The target is the ribonuclease P protein component from Mycoplasma.

Target sequence: MKKKYRLRKITEFKEVLRKGKSIKTSNLIFIYLPKQINKENSKNNIKIGIIIPKKKCKKAVDRNYLKRVIWAIHSNIQLNNLPSCFSIFLYTSYFYSRYQYKKIDFLAIEKDIKKIYSILLKKCS

Starting nanobody, numbered sequentially along the chain: QVQLVESGGGLVQAGGSLRLSCAASGSDSFYPGMGWYRQAPGKQRELVAAIGYLGDKEYADSVKGRFTLSRDNAKNTVYLQMNSLKPEDTAVYYCNVRGDEDYWGQGTQVTVSS

The predicted pose of the binder on its target:
Amino acid sequence: MKKKYRLRKITEFKEVLRKGKSIKTSNLIFIYLPKQINKENSKNNIKIGIIIPKKKCKKAVDRNYLKRVIWAIHSNIQLNNLPSCFSIFLYTSYFYSRYQYKKIDFLAIEKDIKKIYSILLKKCS
Amino acid sequence: QVQLVESGGGLVQAGGSLRLSCAASGSDSFYPGMGWYRQAPGKQRELVAAIGYLGDKEYADSVKGRFTLSRDNAKNTVYLQMNSLKPEDTAVYYCNVRGDEDYWGQGTQVTVSS
């Protein structure tokens, strides 16, 4: 994932998680905040962060793996076509309950990400 | 789809205290931001206090040090403790919850008499 698409600052994460709106799917929650207030840092790109709470996933190696799943799926997605916003992915409680018992269904996560971006485009047009 | 149940408003003397609460129905829903706005007669609705999912808070300058906001993520409930109330705090207070859309409560009247 190119650095220009990454949400990196803790202040940006906090702002999204206070002011953002949500899109929920079976496996993912997506929180987004349009970038109309904070032009200091940017070109008008989507910026993407991922939060894996320690309460949901205690081992760092597993949290890093779950982040890599989302980034790997993005390798085949055209990000420059998405609206300019700060955004965060989280996994749902449904996902975590199944993760303990089953292998990750990559195709299901990919389907959820594409559905989220389809909805995002409708809400921002 | 989301219902907000507000409570805690009323009439109080200056210097007194009130505690507002707002419970969002739909316990499986994720709400990034929760908070309170207020609107006095003839004025625009203004932010009073907001709290994010991670607990970071924002207060209007006029209420800093007097009002304390908290949330219970398990109950999807936000609380506003209002201390040292002043007549200028008199307004209708509206719960605001962010989700797939912005949701607003019906409003609860707070009246502070001198």

All structures and binding outcomes described here are computed predictions, not measurements.

Scoring the first design, Phe30Tyr/Ile51Gly, suggests much poorer binding than the starting nanobody, and no reliable pose emerges. Binder Phe30, in CDR1, lies against the target's strand residues Ile29 and Ile31, a nonpolar surface that may accommodate an added hydroxyl poorly. Binder Ile51, in CDR2, only grazes target Arg18, but glycine there could loosen the loop. Either mutation may be responsible.

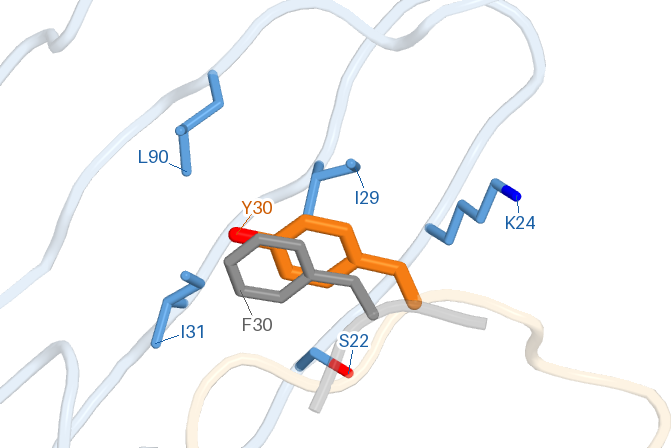
Phe30Tyr near target Ser22, Lys24, Ile29, Ile31 and Leu90, with the old side chain in gray, the new one in orange and target residues in blue. Throughout, dashed lines are the polar contacts of just the one model drawn; the description keeps to bonds found in a majority of the models.

The modelled interaction made by the Tyr53Asn/Glu58Ile/Asp102Asn variant loses much of its strength against the running best, still the starting nanobody. In that nanobody, Tyr53 forms a main-chain hydrogen bond with target Leu17, Glu58 rests on target Arg18 and forms a salt bridge with it, and Asp102 brushes target Lys21. Removing acidic groups that face a basic surface is a plausible cost, though the variant's placement is too uncertain to show it.

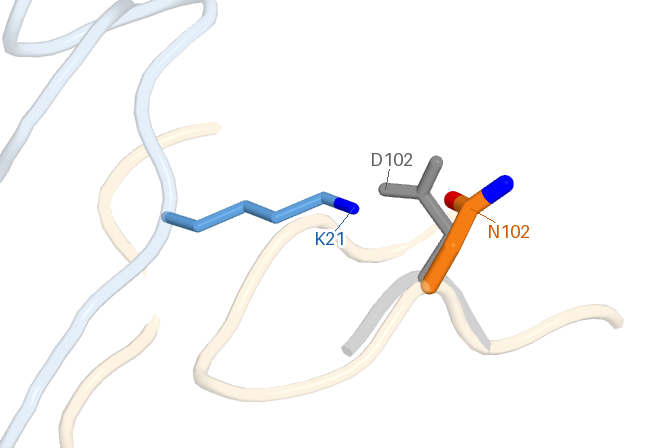
Asp102Asn beside target Lys21, with the variant laid onto the earlier design's pose.

Were the binder to take on Phe30Trp/Pro32Tyr/Arg98Val, the predicted result would be a large loss of binding. Binder Phe30 and Pro32 together cover target Leu17, Gly20, Ile29 and Ile31, while Arg98 in CDR3 leans on target Lys19. The larger rings may crowd CDR1, and valine lacks the reach of arginine. With no dependable pose, these remain inferences.

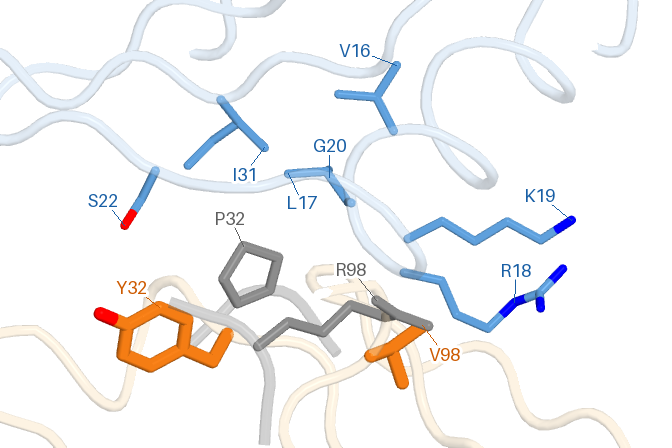
Pro32Tyr and Arg98Val near target Leu17, Lys19, Gly20 and Ile31, with the variant laid onto the earlier design's pose.

Model output for Tyr31Phe/Gly33Arg/Lys57Thr indicates severely impaired binding and an unresolved binding mode. Binder Tyr31 and Lys57 have no persistent contact with the target, and Gly33 only skims target Leu17 and Arg18. Such sparse contacts do not explain the loss, and the starting nanobody remains the running best.

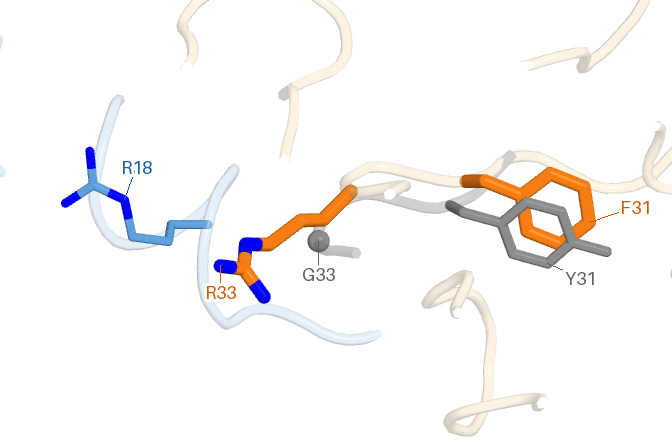
Gly33Arg and Tyr31Phe, shown with target Arg18.

With Gly52Thr/Asp100Ser, predicted binding improves greatly over the running best. Binder Gly52 hardly reaches target Leu17 and Arg18, whereas threonine packs against both, apparently filling space beside the helix. In CDR3, the backbone hydrogen bond from position 100 shifts from target Ser22 to target Lys123.

The surrounding interface also adjusts. New hydrogen bonds join binder Ser29 to target Lys24, the binder Phe30 backbone to target Ser22, and binder Arg98 to the backbone of target Leu17. Binder Asp56 stops packing on target Lys14, and Glu58 gives up its salt bridge to target Arg18. The gain cannot be divided between the mutations, and both are carried forward.

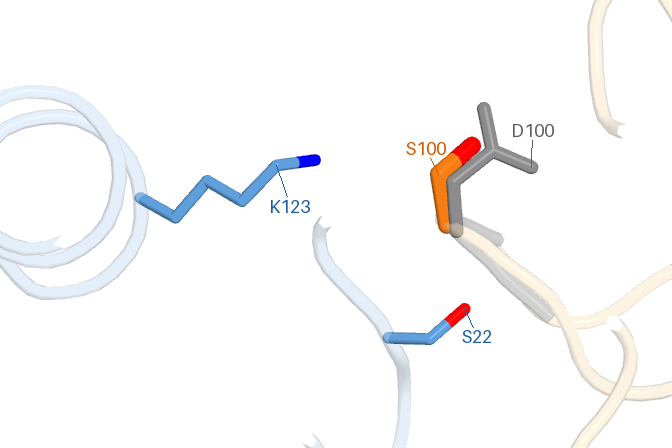
Asp100Ser with target Ser22 and Lys123.

Scoring Thr52Ile/Asp56Gln/Arg98Asn suggests far poorer binding than this new running best, and the variant cannot be placed with confidence. Isoleucine adds bulk where binder Thr52 meets target Leu17 and Arg18, and glutamine lacks the charge for the Asp56 salt bridge with Arg18. Binder Arg98 lies along target Arg18 and Lys19 and hydrogen bonds to the backbone of Leu17, Arg18 and Gly20. Asparagine is probably too short to do the same, although its effect is not isolated.

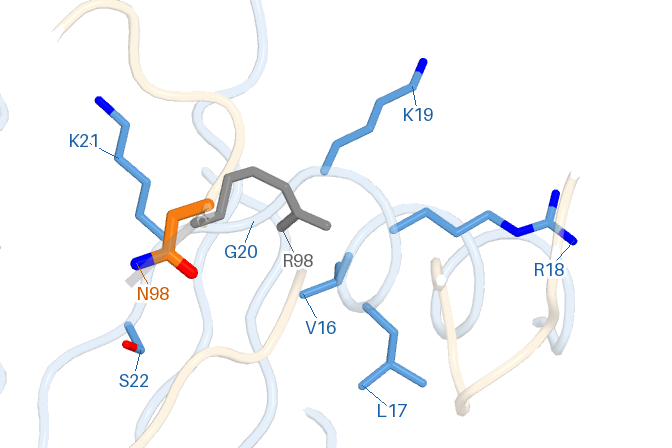
Arg98Asn beside target Leu17, Arg18, Lys19 and Gly20, with the variant laid onto the earlier design's pose.

The Ser100Ala variant is predicted to lose considerable strength against the running best. Binder Ser100 makes a backbone hydrogen bond to target Lys123, while alanine only brushes target Lys21, Ser22 and Lys123. The bond from the binder Phe30 backbone to target Ser22 disappears too. Because alanine offers the same backbone groups as serine, the hydroxyl probably acts indirectly, perhaps by holding CDR3 in a favorable shape.

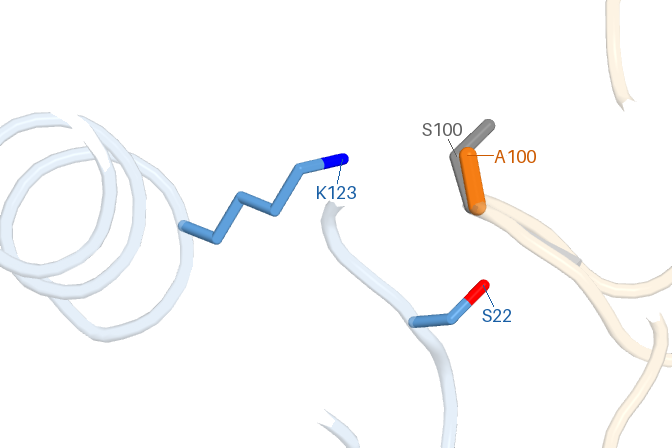
Ser100Ala with target Ser22 and Lys123.

Were the binder to take on Gly33Arg alone, a large loss of binding would be expected. The glycine has no lasting target contact, and the arginine packs against target Arg18. However, binder Arg98 trades its hydrogen bonds to the backbone of target Leu17 and Gly20 for a bond to that of Lys19, and binder Phe30 loses its backbone bond to target Ser22. In this background, the new side chain seems to disturb more than it adds.

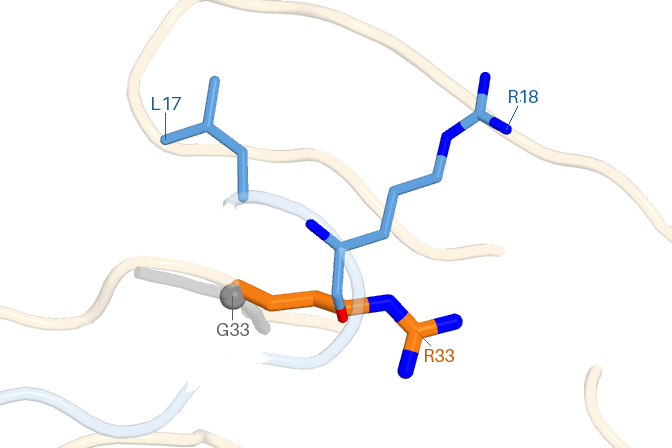
Gly33Arg with target Leu17 and Arg18.

Model output for Leu54Phe points to improved binding. Binder Leu54, in CDR2, packs against target Leu17 and Ile51. Phenylalanine retains these contacts and extends to target Leu90, which binder Phe30 now also touches. The broader ring probably covers this hydrophobic patch more completely, and as the only mutation it can be credited with the gain. It joins Thr52 and Ser100 in the running best.

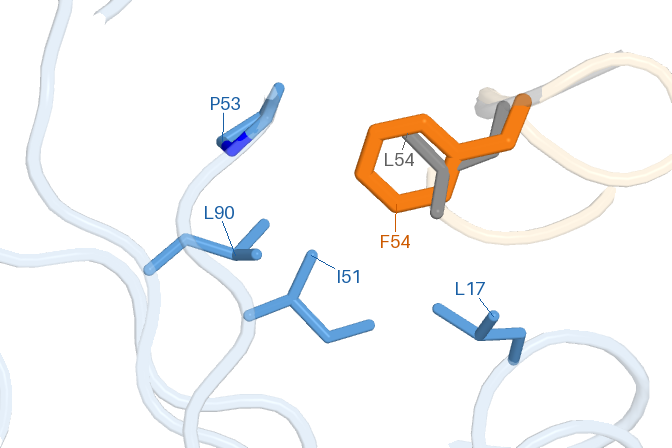
Leu54Phe with target Leu17, Ile51, Pro53 and Leu90.

With Gly99His, computed binding deteriorates sharply versus the running best, and no trustworthy pose remains. Binder Gly99 pairs its main chain with that of target Ser22, on a strand. So close an approach may leave no room for a side chain, or may need a backbone conformation that glycine adopts most easily.

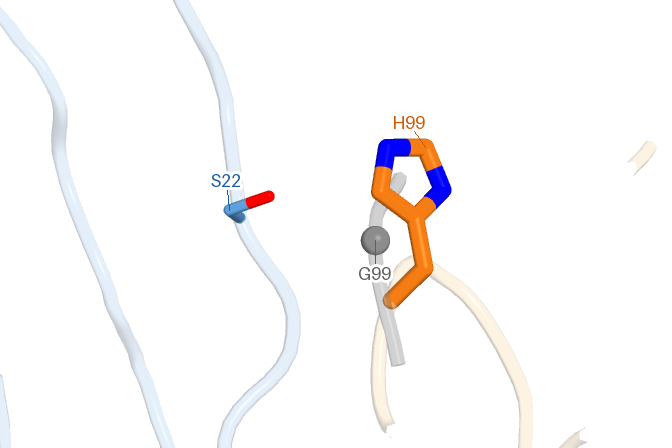
Gly99His beside target Ser22.

Scoring Glu101Asp suggests poorer binding. Binder Glu101, in CDR3, forms salt bridges with target Lys21 and Lys123, but aspartate retains only the link to Lys21. The charge is unchanged and the side chain is a methylene shorter, so the loss most likely reflects reach.

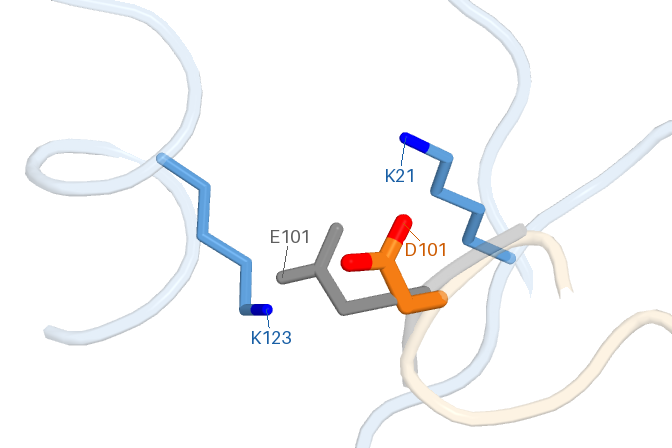
Glu101Asp with target Lys21 and Lys123.

The predicted interaction of the Pro32Leu/Ser100Arg variant is much weaker than that of the running best, with no settled pose. Binder Pro32 sits against target Ser22 and Ile31, and leucine would add bulk while removing the ring's restraint on CDR1. Arginine replaces the small Ser100, whose backbone bonds to target Lys123, with a long cation near target lysines. Either change could be disruptive.

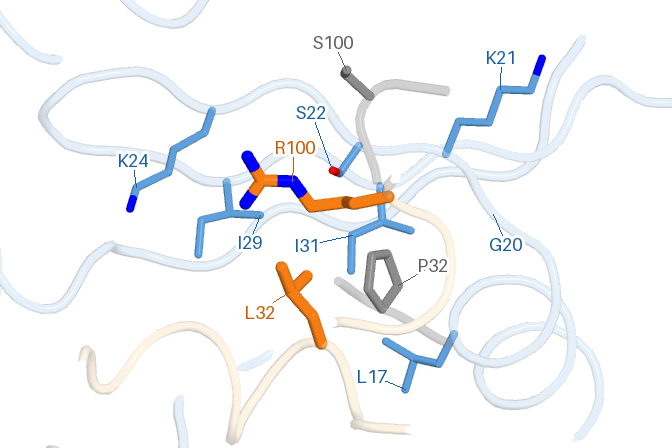
Pro32Leu and Ser100Arg near target Gly20, Lys21, Ser22 and Ile31.

Were the binder to take on Ser29Glu/Tyr31Phe/Gly33Arg, the modelled result would be an improvement in binding. Binder Arg33 packs on target Arg18 and hydrogen bonds to its backbone, where glycine only grazed target Leu17. Binder Glu29 gives up the serine's hydrogen bond to target Lys24 and stays in slight contact, while binder position 31 has no steady contact before or after. The backbone bond from binder Ser100 to target Lys123 is lost.

Gly33Arg was strongly unfavorable alone, as it was with Tyr31Phe/Lys57Thr, so its value appears to depend on context. Glu29 may offset the added positive charge, or the Phe54 now present may alter the fit, but the contacts do not settle this. All three mutations pass into the running best.

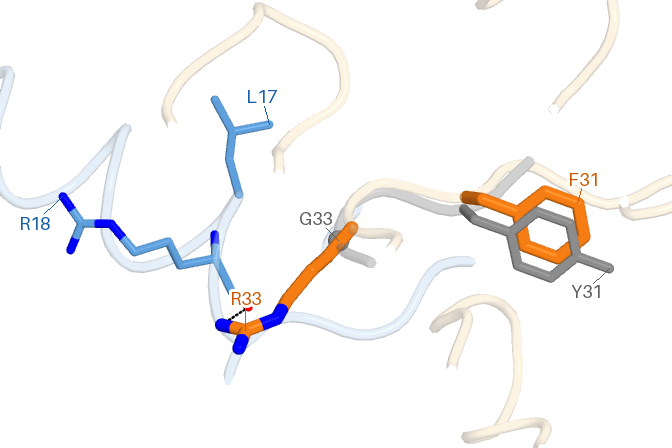
Gly33Arg and Tyr31Phe with target Leu17 and Arg18.

Model output for Phe30Tyr/Arg33Thr shows strongly impaired binding. Binder Tyr30 keeps the phenylalanine's backbone bond to target Ser22 and its packing on target Ser22, Ile29 and Ile31. Binder Thr33 hydrogen bonds to the backbone of target Leu17 and Arg18 but no longer packs on Arg18, and binder Arg98 loses its bond to the backbone of target Lys19. Reduced coverage of the helix end may be the cause, as may a hydroxyl on a nonpolar surface, a feature shared with the first design.

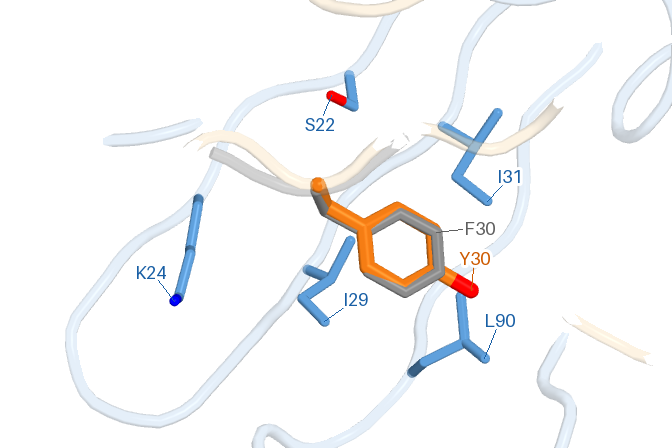
Phe30Tyr with target Ser22, Lys24, Ile29, Ile31 and Leu90.

With Glu29Lys/Lys57Thr, predicted binding falls far below the running best. Binder position 29 only skims target Lys24 with either side chain, and position 57 makes no sustained contact, so direct contacts do not account for the result. Reversing a charge near Lys24 could introduce repulsion. However, Lys57Thr also appeared in an earlier unfavorable design and cannot be excluded.

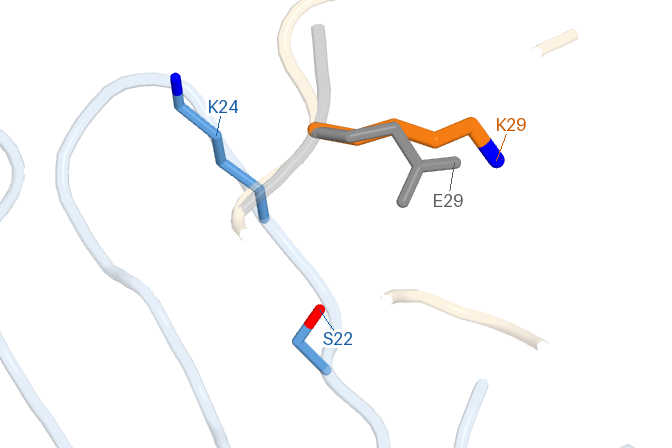
Glu29Lys near target Ser22 and Lys24.

Scoring Asp28Asn suggests essentially unchanged binding. Binder Asp28, whose backbone bonded to target Lys24 in the starting nanobody, now barely reaches it, and asparagine does likewise. The charge at this peripheral CDR1 position seems to matter little, and the running best keeps Asp28.

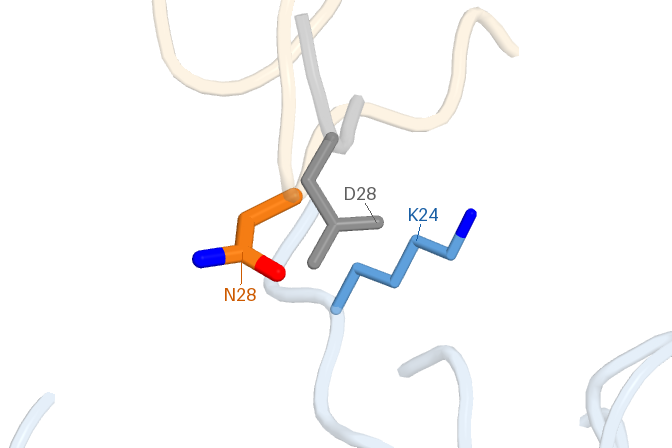
Asp28Asn beside target Lys24.

The interaction computed for the Phe30Tyr/Pro32Lys/Thr52Arg variant loses a great deal of strength against the running best, and its pose is uncertain. Binder Phe30 and Pro32 pack on the strand surface around target Ser22 and Ile31, and Thr52 packs on target Leu17 and Arg18. Long cations in place of the compact proline and threonine could both crowd and repel this basic target, while Tyr30 again adds a hydroxyl. The individual effects cannot be separated.

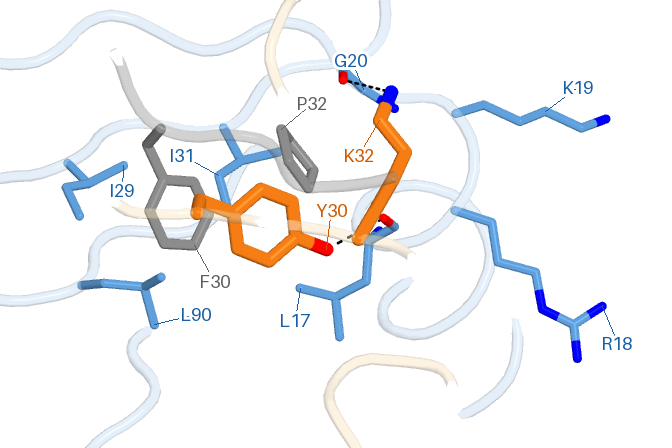
Phe30Tyr and Pro32Lys near target Leu17, Gly20, Ile29, Ile31 and Leu90.

The best design overall carries Ser29Glu/Tyr31Phe/Gly33Arg/Gly52Thr/Leu54Phe/Asp100Ser. It is predicted to bind far better than the starting nanobody, with a confidently modelled interface.

Final sequence: QVQLVESGGGLVQAGGSLRLSCAASGSDEFFPRMGWYRQAPGKQRELVAAITYFGDKEYADSVKGRFTLSRDNAKNTVYLQMNSLKPEDTAVYYCNVRGSEDYWGQGTQVTVSS

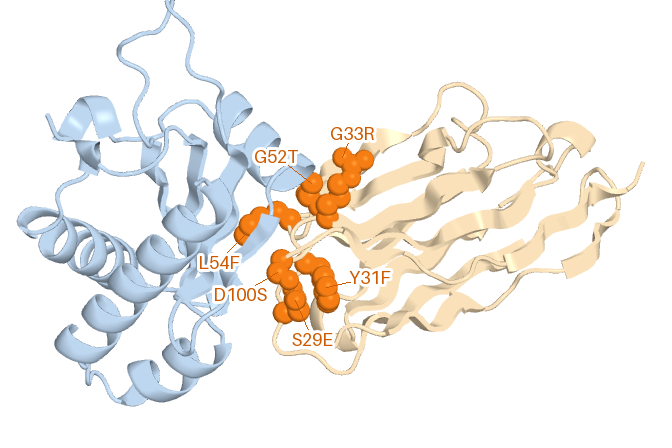
The whole final complex, with the target in pale blue, the binder in pale orange and side chains that differ from the start as orange spheres.

For this target, the predictions favor nonpolar rings and compact side chains over the hydrophobic surface. Binder Phe30 and Pro32 cover the region around target Ile29 and Ile31, Phe54 spans target Leu17, Ile51, Pro53 and Leu90, and Thr52 fits against target Leu17 and Arg18. Along the helix end and adjoining strand, they favor backbone recognition: a long hydrogen-bond donor at binder position 98 for target Arg18 and Lys19, glycine at 99 for target Ser22, and serine rather than alanine at 100. Binder Arg33 also engages target Arg18, but is favored only alongside the other retained mutations.

Acidic side chains appear most useful where they reach a basic partner, as binder Asp56 does with target Arg18 and Glu101 with target Lys21 and Lys123. The clearest changes to avoid are a bulky side chain at binder position 99, loss of the hydroxyl at 100 and a shorter acid at 101. Replacing Phe30, Pro32 or Arg98, enlarging Thr52 and placing lysine at 29 are also disfavored, although the evidence for these comes only from combined mutations.